The target was dynein light chain roadblock from Anthozoa.

Target sequence: MASSVENILKRIQSHKGVIGSIVVNSEGTPIRSDLDNSTTLLYASNCHHLAKLARSTVRDIDPQNDLSILRVKSRKYEIIIAPYEEYMLIVVQSDLE

Starting minibinder sequence: SKRLTFIFKLNGDYFELTITFKGDDASDLFGEDYEPSEAEIEEIKEDDDGNAVLILRTPSGKILRIKLPKAVLKAENIKVFIDEKNNIIIIVD

The predicted pose of the binder on its target:
């Protein structure tokens, strides 16, 4: 894993409210996580699928554009999904601050 | 940058999904000379993977294809609005 990804993860994990973070590869396989295995697999699978749909929607609207950030917000949690190089970063944080 | 905002209402709970584009060049998605208004849904269909595909006609006449989770296929009502900032708001009920 590139050292720039490690630095981004450290910055993310220091923020108040962050519950966990996951890095997945281009196939949706988790390669780094600070959450338990079953939670990691669940988030990785669902977020990978949702990111594929979002990217496809963006490119259908404007073929010269791409997905920057996908954010899912509910009452209790927020999930931030950001493509980075060949990886995808998934950050889970509490909205109950 | 441009965003698409989806608001899902499920059993009284609201979920907000925001897709942010990398580029600024998506600014003409809706054309010109429009007011906040409801976009027309031309078609709701299912793709080969089981996802919902929502085909919209904007007030300017542009056609947009938006891919959503398959749960959208079960919705009783889907409304699409364009707000004063040119965000697409899709309400699934």
């Amino acid at each position: 894993m590139a050292s720039s990804v490690e630095n981004i993860l450290k910055r993310i994990q220091s923020h108040k409210g962050v519950i966990g973070s996951i890095v997945v590869n281009s196939e949706g396989t988790p390669i780094r996580s600070d959450l338990d295995n079953s939670t990691t697999l669940l988030y990785a699978s669902n977020c990978h699928h949702l990111a594929k749909l979002a990217r496809s929607t963006v490119r259908d609207i404007d073929p010269q554009n791409d997905l920057s950030i996908l954010r899912v917000k509910s009452r209790k949690y927020e999930i931030i999904i950001a493509p980075y190089e060949e990886y995808m970063l998934i950050v889970v944080q509490s909205d109950l601050e | 940058s441009k965003r698409l905002t989806f608001i899902f209402k499920l059993n009284g709970d609201y979920f907000e999904l925001t897709i942010t584009f990398k580029g600024d060049d998506a600014s003409d998605l809706f054309g010109e000379d429009y007011e906040p208004s409801e976009a027309e849904i031309e078609e709701i269909k299912e793709d080969d993977d089981g996802n919902a595909v929502l085909i919209l006609r904007t007030p300017s006449g542009k056609i947009l294809r938006i891919k959503l989770p398959k749960a959208v296929l079960k919705a009783e009502n889907i409304k699409v609005f364009i707000d004063e900032k040119n965000n697409i708001i899709i309400i699934v009920d």

Every structure and binding effect described here was computed rather than measured.

## Candidate 1: positions 17, 19 and 65

Mutating binder leucine 17 to alanine, isoleucine 19 to lysine and arginine 65 to glutamate made the modelled interaction much weaker. In the binder's second strand, Leu17 had rested against target Leu70 and Val72, and Ile19 against target Ala54. Binder Arg65 had only grazed target Thr57 and Asp60.

The candidate could not be placed reliably on the target. Shrinking one hydrophobic side chain and charging another plausibly spoiled the packing, though no mutation was tested alone. The starting design remained the template for further mutations.

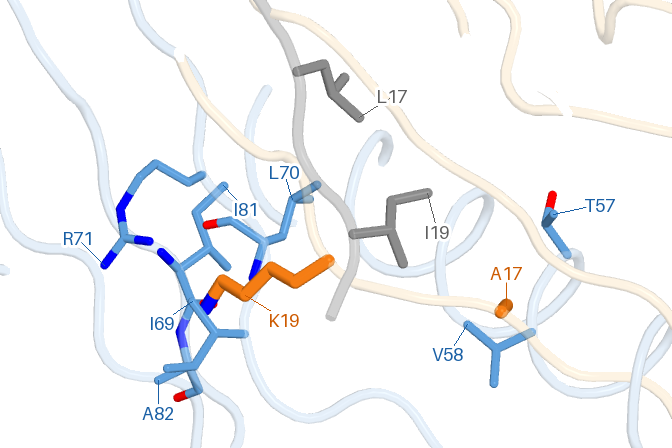
Leucine 17 to alanine and isoleucine 19 to lysine, overlaid on the earlier pose, with old side chains gray, new ones orange and target residues, including Val58 and Leu70, blue. Throughout, dashed lines are the polar contacts of just the one model drawn; the text goes by what most predictions agree on, which may be fewer bonds.

## Candidate 2: positions 13, 16 and 35

With aspartate 13 to glutamate, glutamate 16 to glutamine and glutamate 35 to aspartate, predicted affinity rose. The contacts did not reveal why. Binder residue 13 still brushed target Arg75, and binder loop residue 35 still had no lasting contact. Binder residue 16 kept its hydrogen bond with target Lys73, a link between backbones that needed no particular side chain. All three mutations entered the template.

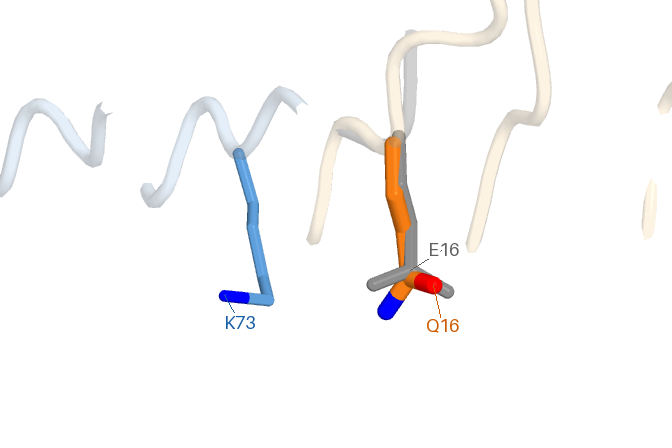
Glutamate 16 to glutamine, beside target Lys73.

## Candidate 3: position 21

Changing phenylalanine 21 to methionine was expected to reduce affinity. At the end of the binder's second strand, Phe21 had nestled against target Val58 and Ile61, both in a helix, and Asn65 in the following loop. Methionine kept Val58 and Asn65 but lost Ile61. A flexible chain apparently covered this patch less well than a broad, rigid ring, although both were hydrophobic. The template kept phenylalanine.

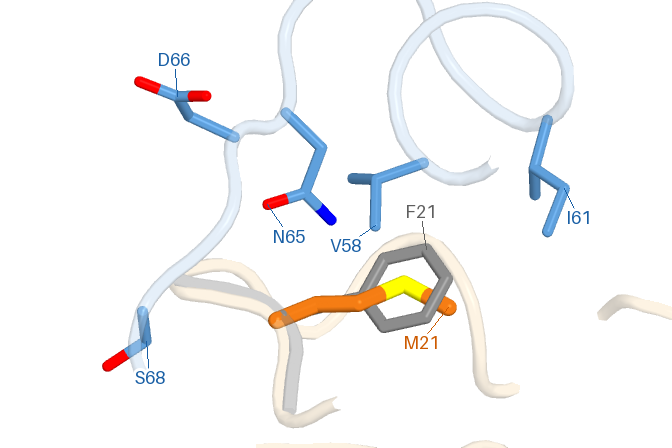
Phenylalanine 21 to methionine, near target Val58, Ile61 and Asn65.

## Candidate 4: position 37

After mutation of serine 37 to glutamate, predicted affinity fell. This binder loop position had no persistent contact with the target in either form, so the interface offered no explanation. The added charge may have affected the loop itself. Serine stayed.

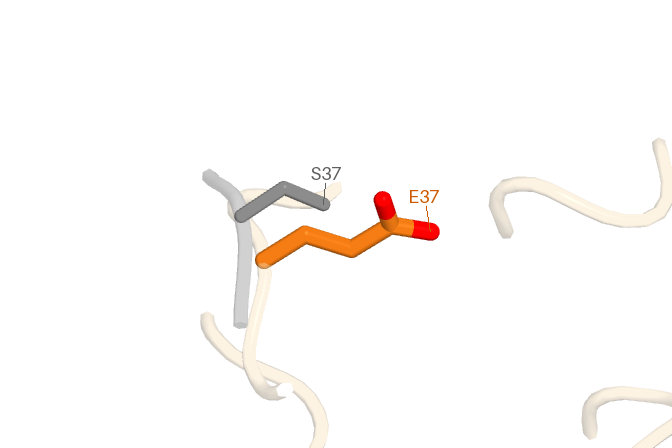
Serine 37 to glutamate, with no target residue close enough to show.

## Candidate 5: positions 17, 21, 65 and 67

Together, leucine 17 to lysine, phenylalanine 21 to glutamate, arginine 65 to isoleucine and lysine 67 to arginine were predicted to diminish binding sharply. No dependable bound arrangement emerged.

Binder Leu17 and Phe21 had both faced hydrophobic side chains, where a charged group would pay heavily for shedding water. In the binder's fifth strand, Lys67 had formed hydrogen bonds with target Ser56 and Thr57 and a salt bridge with target Asp60. Arginine preserved that charge with a different shape. The new charges at 17 and 21 were therefore the likelier causes, and the template was unchanged.

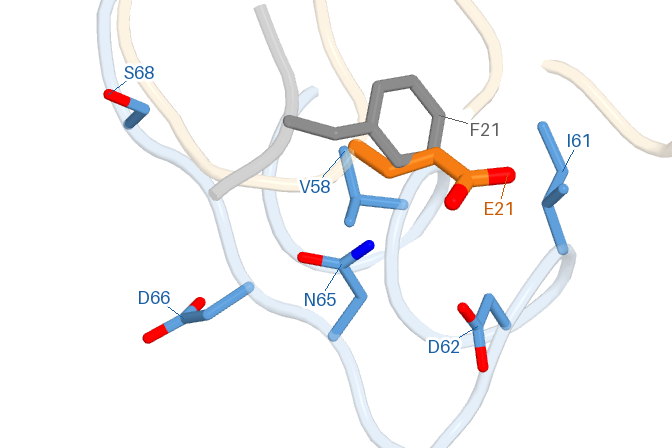
Phenylalanine 21 to glutamate, overlaid on the earlier pose near target Val58, Ile61 and Asp62.

## Candidate 6: positions 13, 21, 22 and 68

This candidate combined glutamate 13 to valine, phenylalanine 21 to glutamine, lysine 22 to tyrosine and leucine 68 to tyrosine, and predicted affinity fell steeply. Its position on the target was uncertain.

In the template, binder Lys22 had lain along target Asp66, Leu67 and Ser68, with backbone hydrogen bonds to target Asn65 and Asp66. Binder Glu13 and Leu68 had made only glancing contact. Making position 21 polar while placing a bulky ring next door could have unsettled this end of the interface. None of the mutations was kept.

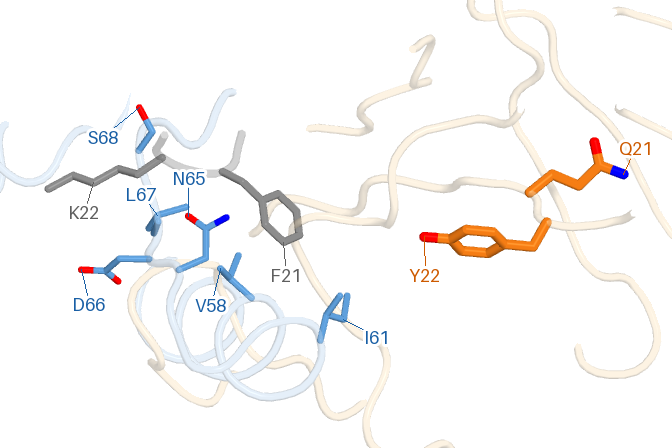
Phenylalanine 21 to glutamine and lysine 22 to tyrosine, overlaid on the earlier pose beside target Ile61, Asn65 and Asp66.

## Candidate 7: positions 13, 16, 18 and 21

Glutamate 13 to aspartate and glutamine 16 to glutamate, both reversions, were joined by threonine 18 to isoleucine and phenylalanine 21 to leucine. The modelled interaction became much weaker, and no trustworthy complex was obtained.

Binder Thr18 had paired with target Arg71 through the backbone, which isoleucine could in principle also do. Leucine may have been too small to replace the ring at 21, but the other mutations could have contributed. The template stood.

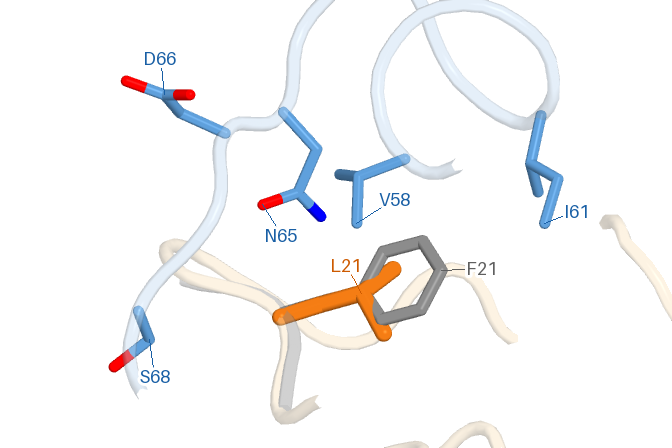
Phenylalanine 21 to leucine, with target Val58, Ile61 and Asn65.

## Candidate 8: position 23

Mutating glycine 23 to serine left predicted affinity about the same. In this binder loop, glycine had lightly touched target Asn65, whereas serine formed a backbone hydrogen bond to it. Such a bond may gain little when it merely replaces one with water. Glycine was retained.

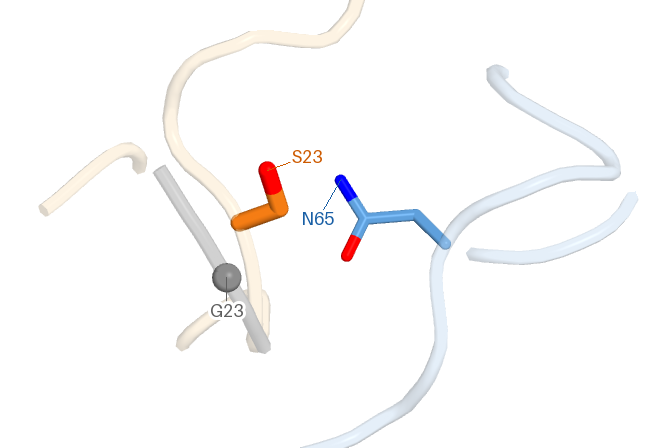
Glycine 23 to serine, next to target Asn65.

## Candidate 9: positions 6, 17, 29 and 30

The combination of phenylalanine 6 to valine, leucine 17 to isoleucine, leucine 29 to proline and phenylalanine 30 to proline was expected to enhance affinity. Binder residue 17 shifted from target Leu70 and Val72 to target Leu50. Binder residue 29 gave up its contact with target Ile61, while binder residues 6 and 30 had no stable contact before or after.

Isoleucine generally suits strands and proline restricts loop motion, so the binder may have held its shape better. The gain could not be assigned to one mutation, and all four passed into the template.

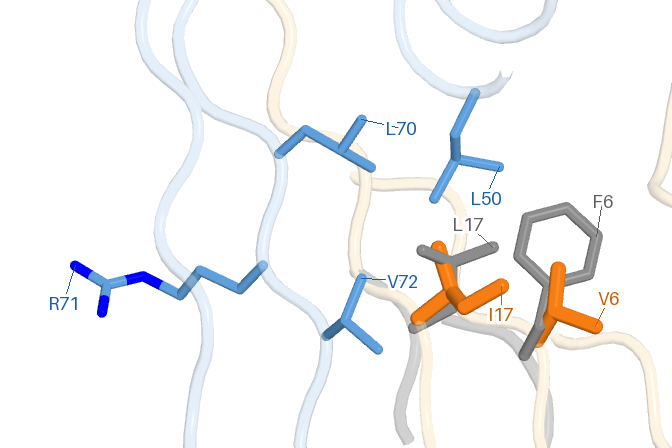
Leucine 17 to isoleucine and phenylalanine 6 to valine, with target Leu50, Leu70 and Val72.

## Candidate 10: position 21

On the new template, phenylalanine 21 to methionine made predicted affinity fall sharply. This time methionine held target Val58 and Ile61 but lost Asn65. Binder Thr20 also stopped leaning on target Ser68, and a new salt bridge between binder Arg65 and target Asp60 evidently did not compensate. In both backgrounds, methionine reached only part of the surface that phenylalanine spanned, suggesting that the ring's breadth mattered. The mutation was dropped.

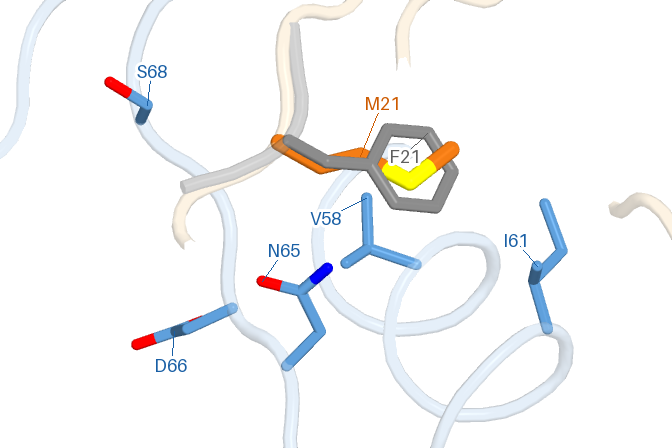
Phenylalanine 21 to methionine, among target Val58, Ile61, Asn65 and Ser68.

## Candidate 11: position 4

Changing leucine 4 to isoleucine was predicted to boost binding. From the binder's first strand, leucine had skimmed target Thr57 and Ile61, and isoleucine skimmed only Ile61.

The more telling changes lay elsewhere. Binder Glu13 gained a hydrogen bond to the backbone of target Arg75, binder Leu64 settled against target Ile61, and binder Lys67 regained its salt bridge with target Asp60. Binder Gly23 lost a backbone hydrogen bond to target Asn65. The altered branching probably acted indirectly, adjusting how the binder sat. This candidate became the template.

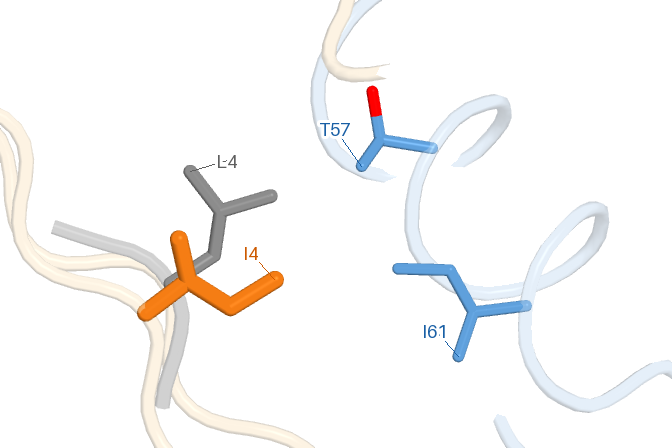
Leucine 4 to isoleucine, near target Thr57 and Ile61.

## Candidate 12: position 51

With asparagine 51 to tryptophan, the modelled interaction got weaker. In the binder's fourth strand, Asn51 had hydrogen-bonded to target His49 and lain against target Leu53. Tryptophan preserved both interactions and added packing against His49.

However, binder Glu13 lost its bond to target Arg75, binder Pro69 left target Leu50, and binder Phe15 moved from target Ser74 to Val72. The large ring seemed to buy local contact at the expense of the wider fit, and the template kept asparagine.

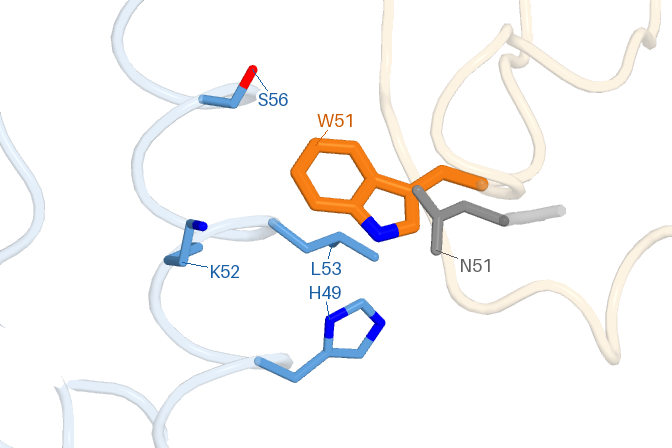
Asparagine 51 to tryptophan, beside target His49 and Leu53.

## Candidate 13: positions 21, 22, 23 and 68

Phenylalanine 21 to methionine, lysine 22 to glutamate, glycine 23 to alanine and leucine 68 to glutamate were together expected to reduce affinity greatly. The candidate had no convincing placement and was discarded.

Methionine had already been unfavorable alone. In addition, binder Glu22 may have repelled target Asp66, and binder Glu68 put a charge where leucine had just reached the hydrophobic target Leu53.

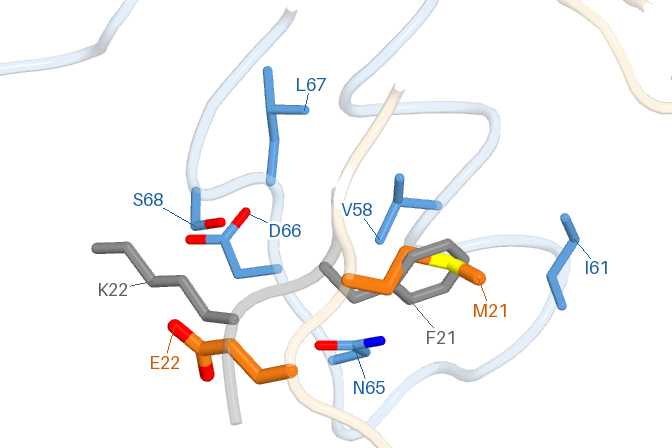
Phenylalanine 21 to methionine and lysine 22 to glutamate, with target Ile61, Asn65 and Asp66.

## Candidate 14: position 28

Mutating aspartate 28 to proline left the modelled interaction essentially unchanged. Neither residue engaged the target consistently, and this binder loop appeared to tolerate the added stiffness without benefiting. Aspartate remained in the template.

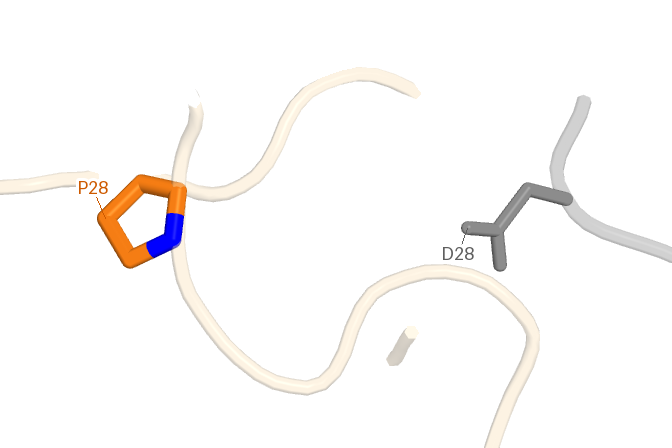
Aspartate 28 to proline, with the old binder overlaid on the new pose and no target residue near enough to draw.

## Candidate 15: positions 15, 16, 21 and 51

When phenylalanine 15 to glycine, glutamine 16 to glutamate, phenylalanine 21 to lysine and asparagine 51 to aspartate were combined, predicted affinity fell a long way. Binder Phe15 had covered target Ser74, whereas glycine only grazed target Lys73. Binder Lys21 reached target Val58 and Asn65 but missed Ile61. Binder residues 16 and 51 kept their contacts.

Elsewhere, binder Glu13, Lys22 and Leu64 lost their respective interactions with target Arg75, Leu67 and Ile61. Removing aromatic rings from both ends of the second strand plausibly loosened the whole interface. The template stayed as it was.

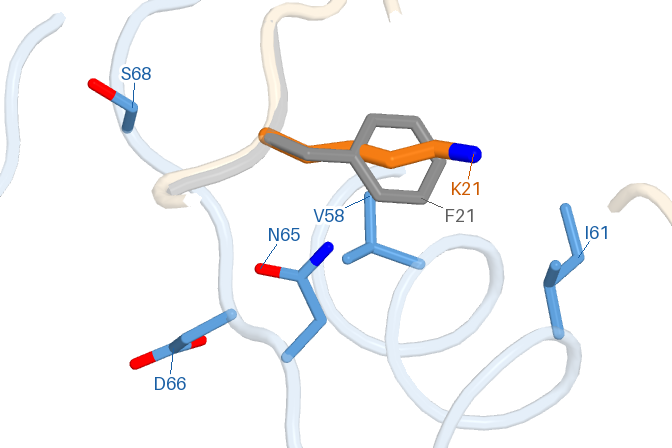
Phenylalanine 21 to lysine, near target Val58, Ile61 and Asn65.

## Candidate 16: positions 4, 13 and 17

Isoleucine 4 to valine, glutamate 13 to tyrosine and isoleucine 17 to phenylalanine were predicted to diminish binding severely. No reliable complex was available to interpret. Binder Ile17 had by now been resting on target Val72, where a ring may have been too bulky. The other mutations removed the glutamate that bonded to target Arg75 and shortened a side chain near target Ile61. None was adopted.

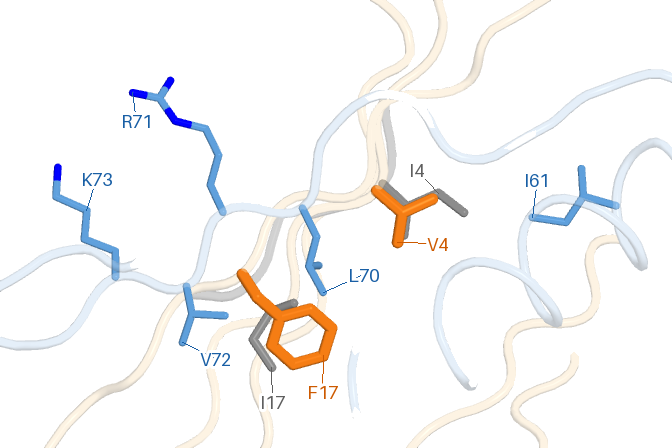
Isoleucine 17 to phenylalanine and isoleucine 4 to valine, with target Ile61, Leu70 and Val72.

## What the predictions favored

Candidate 11 was the best design, with a far stronger modelled interaction than the start. It combined isoleucine at position 4 with the mutations of candidates 2 and 9.

Final sequence: SKRITVIFKLNGEYFQITITFKGDDASDPPGEDYDPSEAEIEEIKEDDDGNAVLILRTPSGKILRIKLPKAVLKAENIKVFIDEKNNIIIIVD

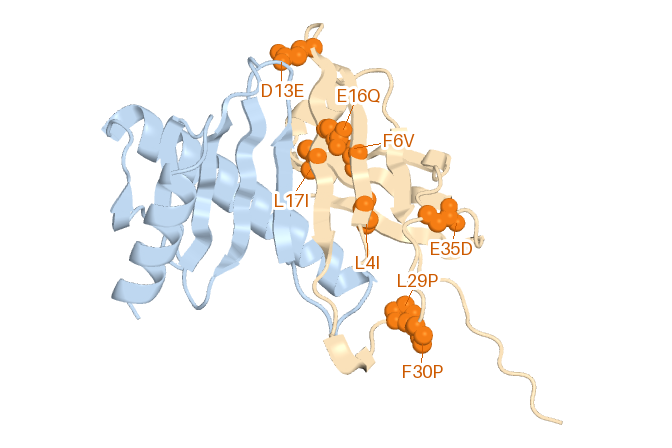
The final complex, with the target pale blue, the binder pale orange and side chains that differ from the start as orange spheres.

The predictions favored a binder strand paired along the target's own, with binder Gln16, Thr18, Thr20 and the adjoining Lys22 bonding backbone to backbone between target Lys73 and Asp66. Binder Phe15, Ile17, Ile19 and Phe21 supplied the hydrophobic side chains. The clearest preference was for phenylalanine at 21, spanning target Val58, Ile61 and Asn65. Support for a ring at 15 and medium aliphatic residues at 17 and 19 came only from combined mutations.

Against the target helix, the favored binder offered a compact polar Asn51, hydrophobic Leu64, Ile66 and Pro69, and a positive Lys67 opposite target Asp60, with binder Ile4 apparently helping indirectly. The predictions argued against replacing Phe21, putting charges on the strand's hydrophobic face, or placing tryptophan at 51 or glutamate at 37, and more tentatively against a bulky ring at 17.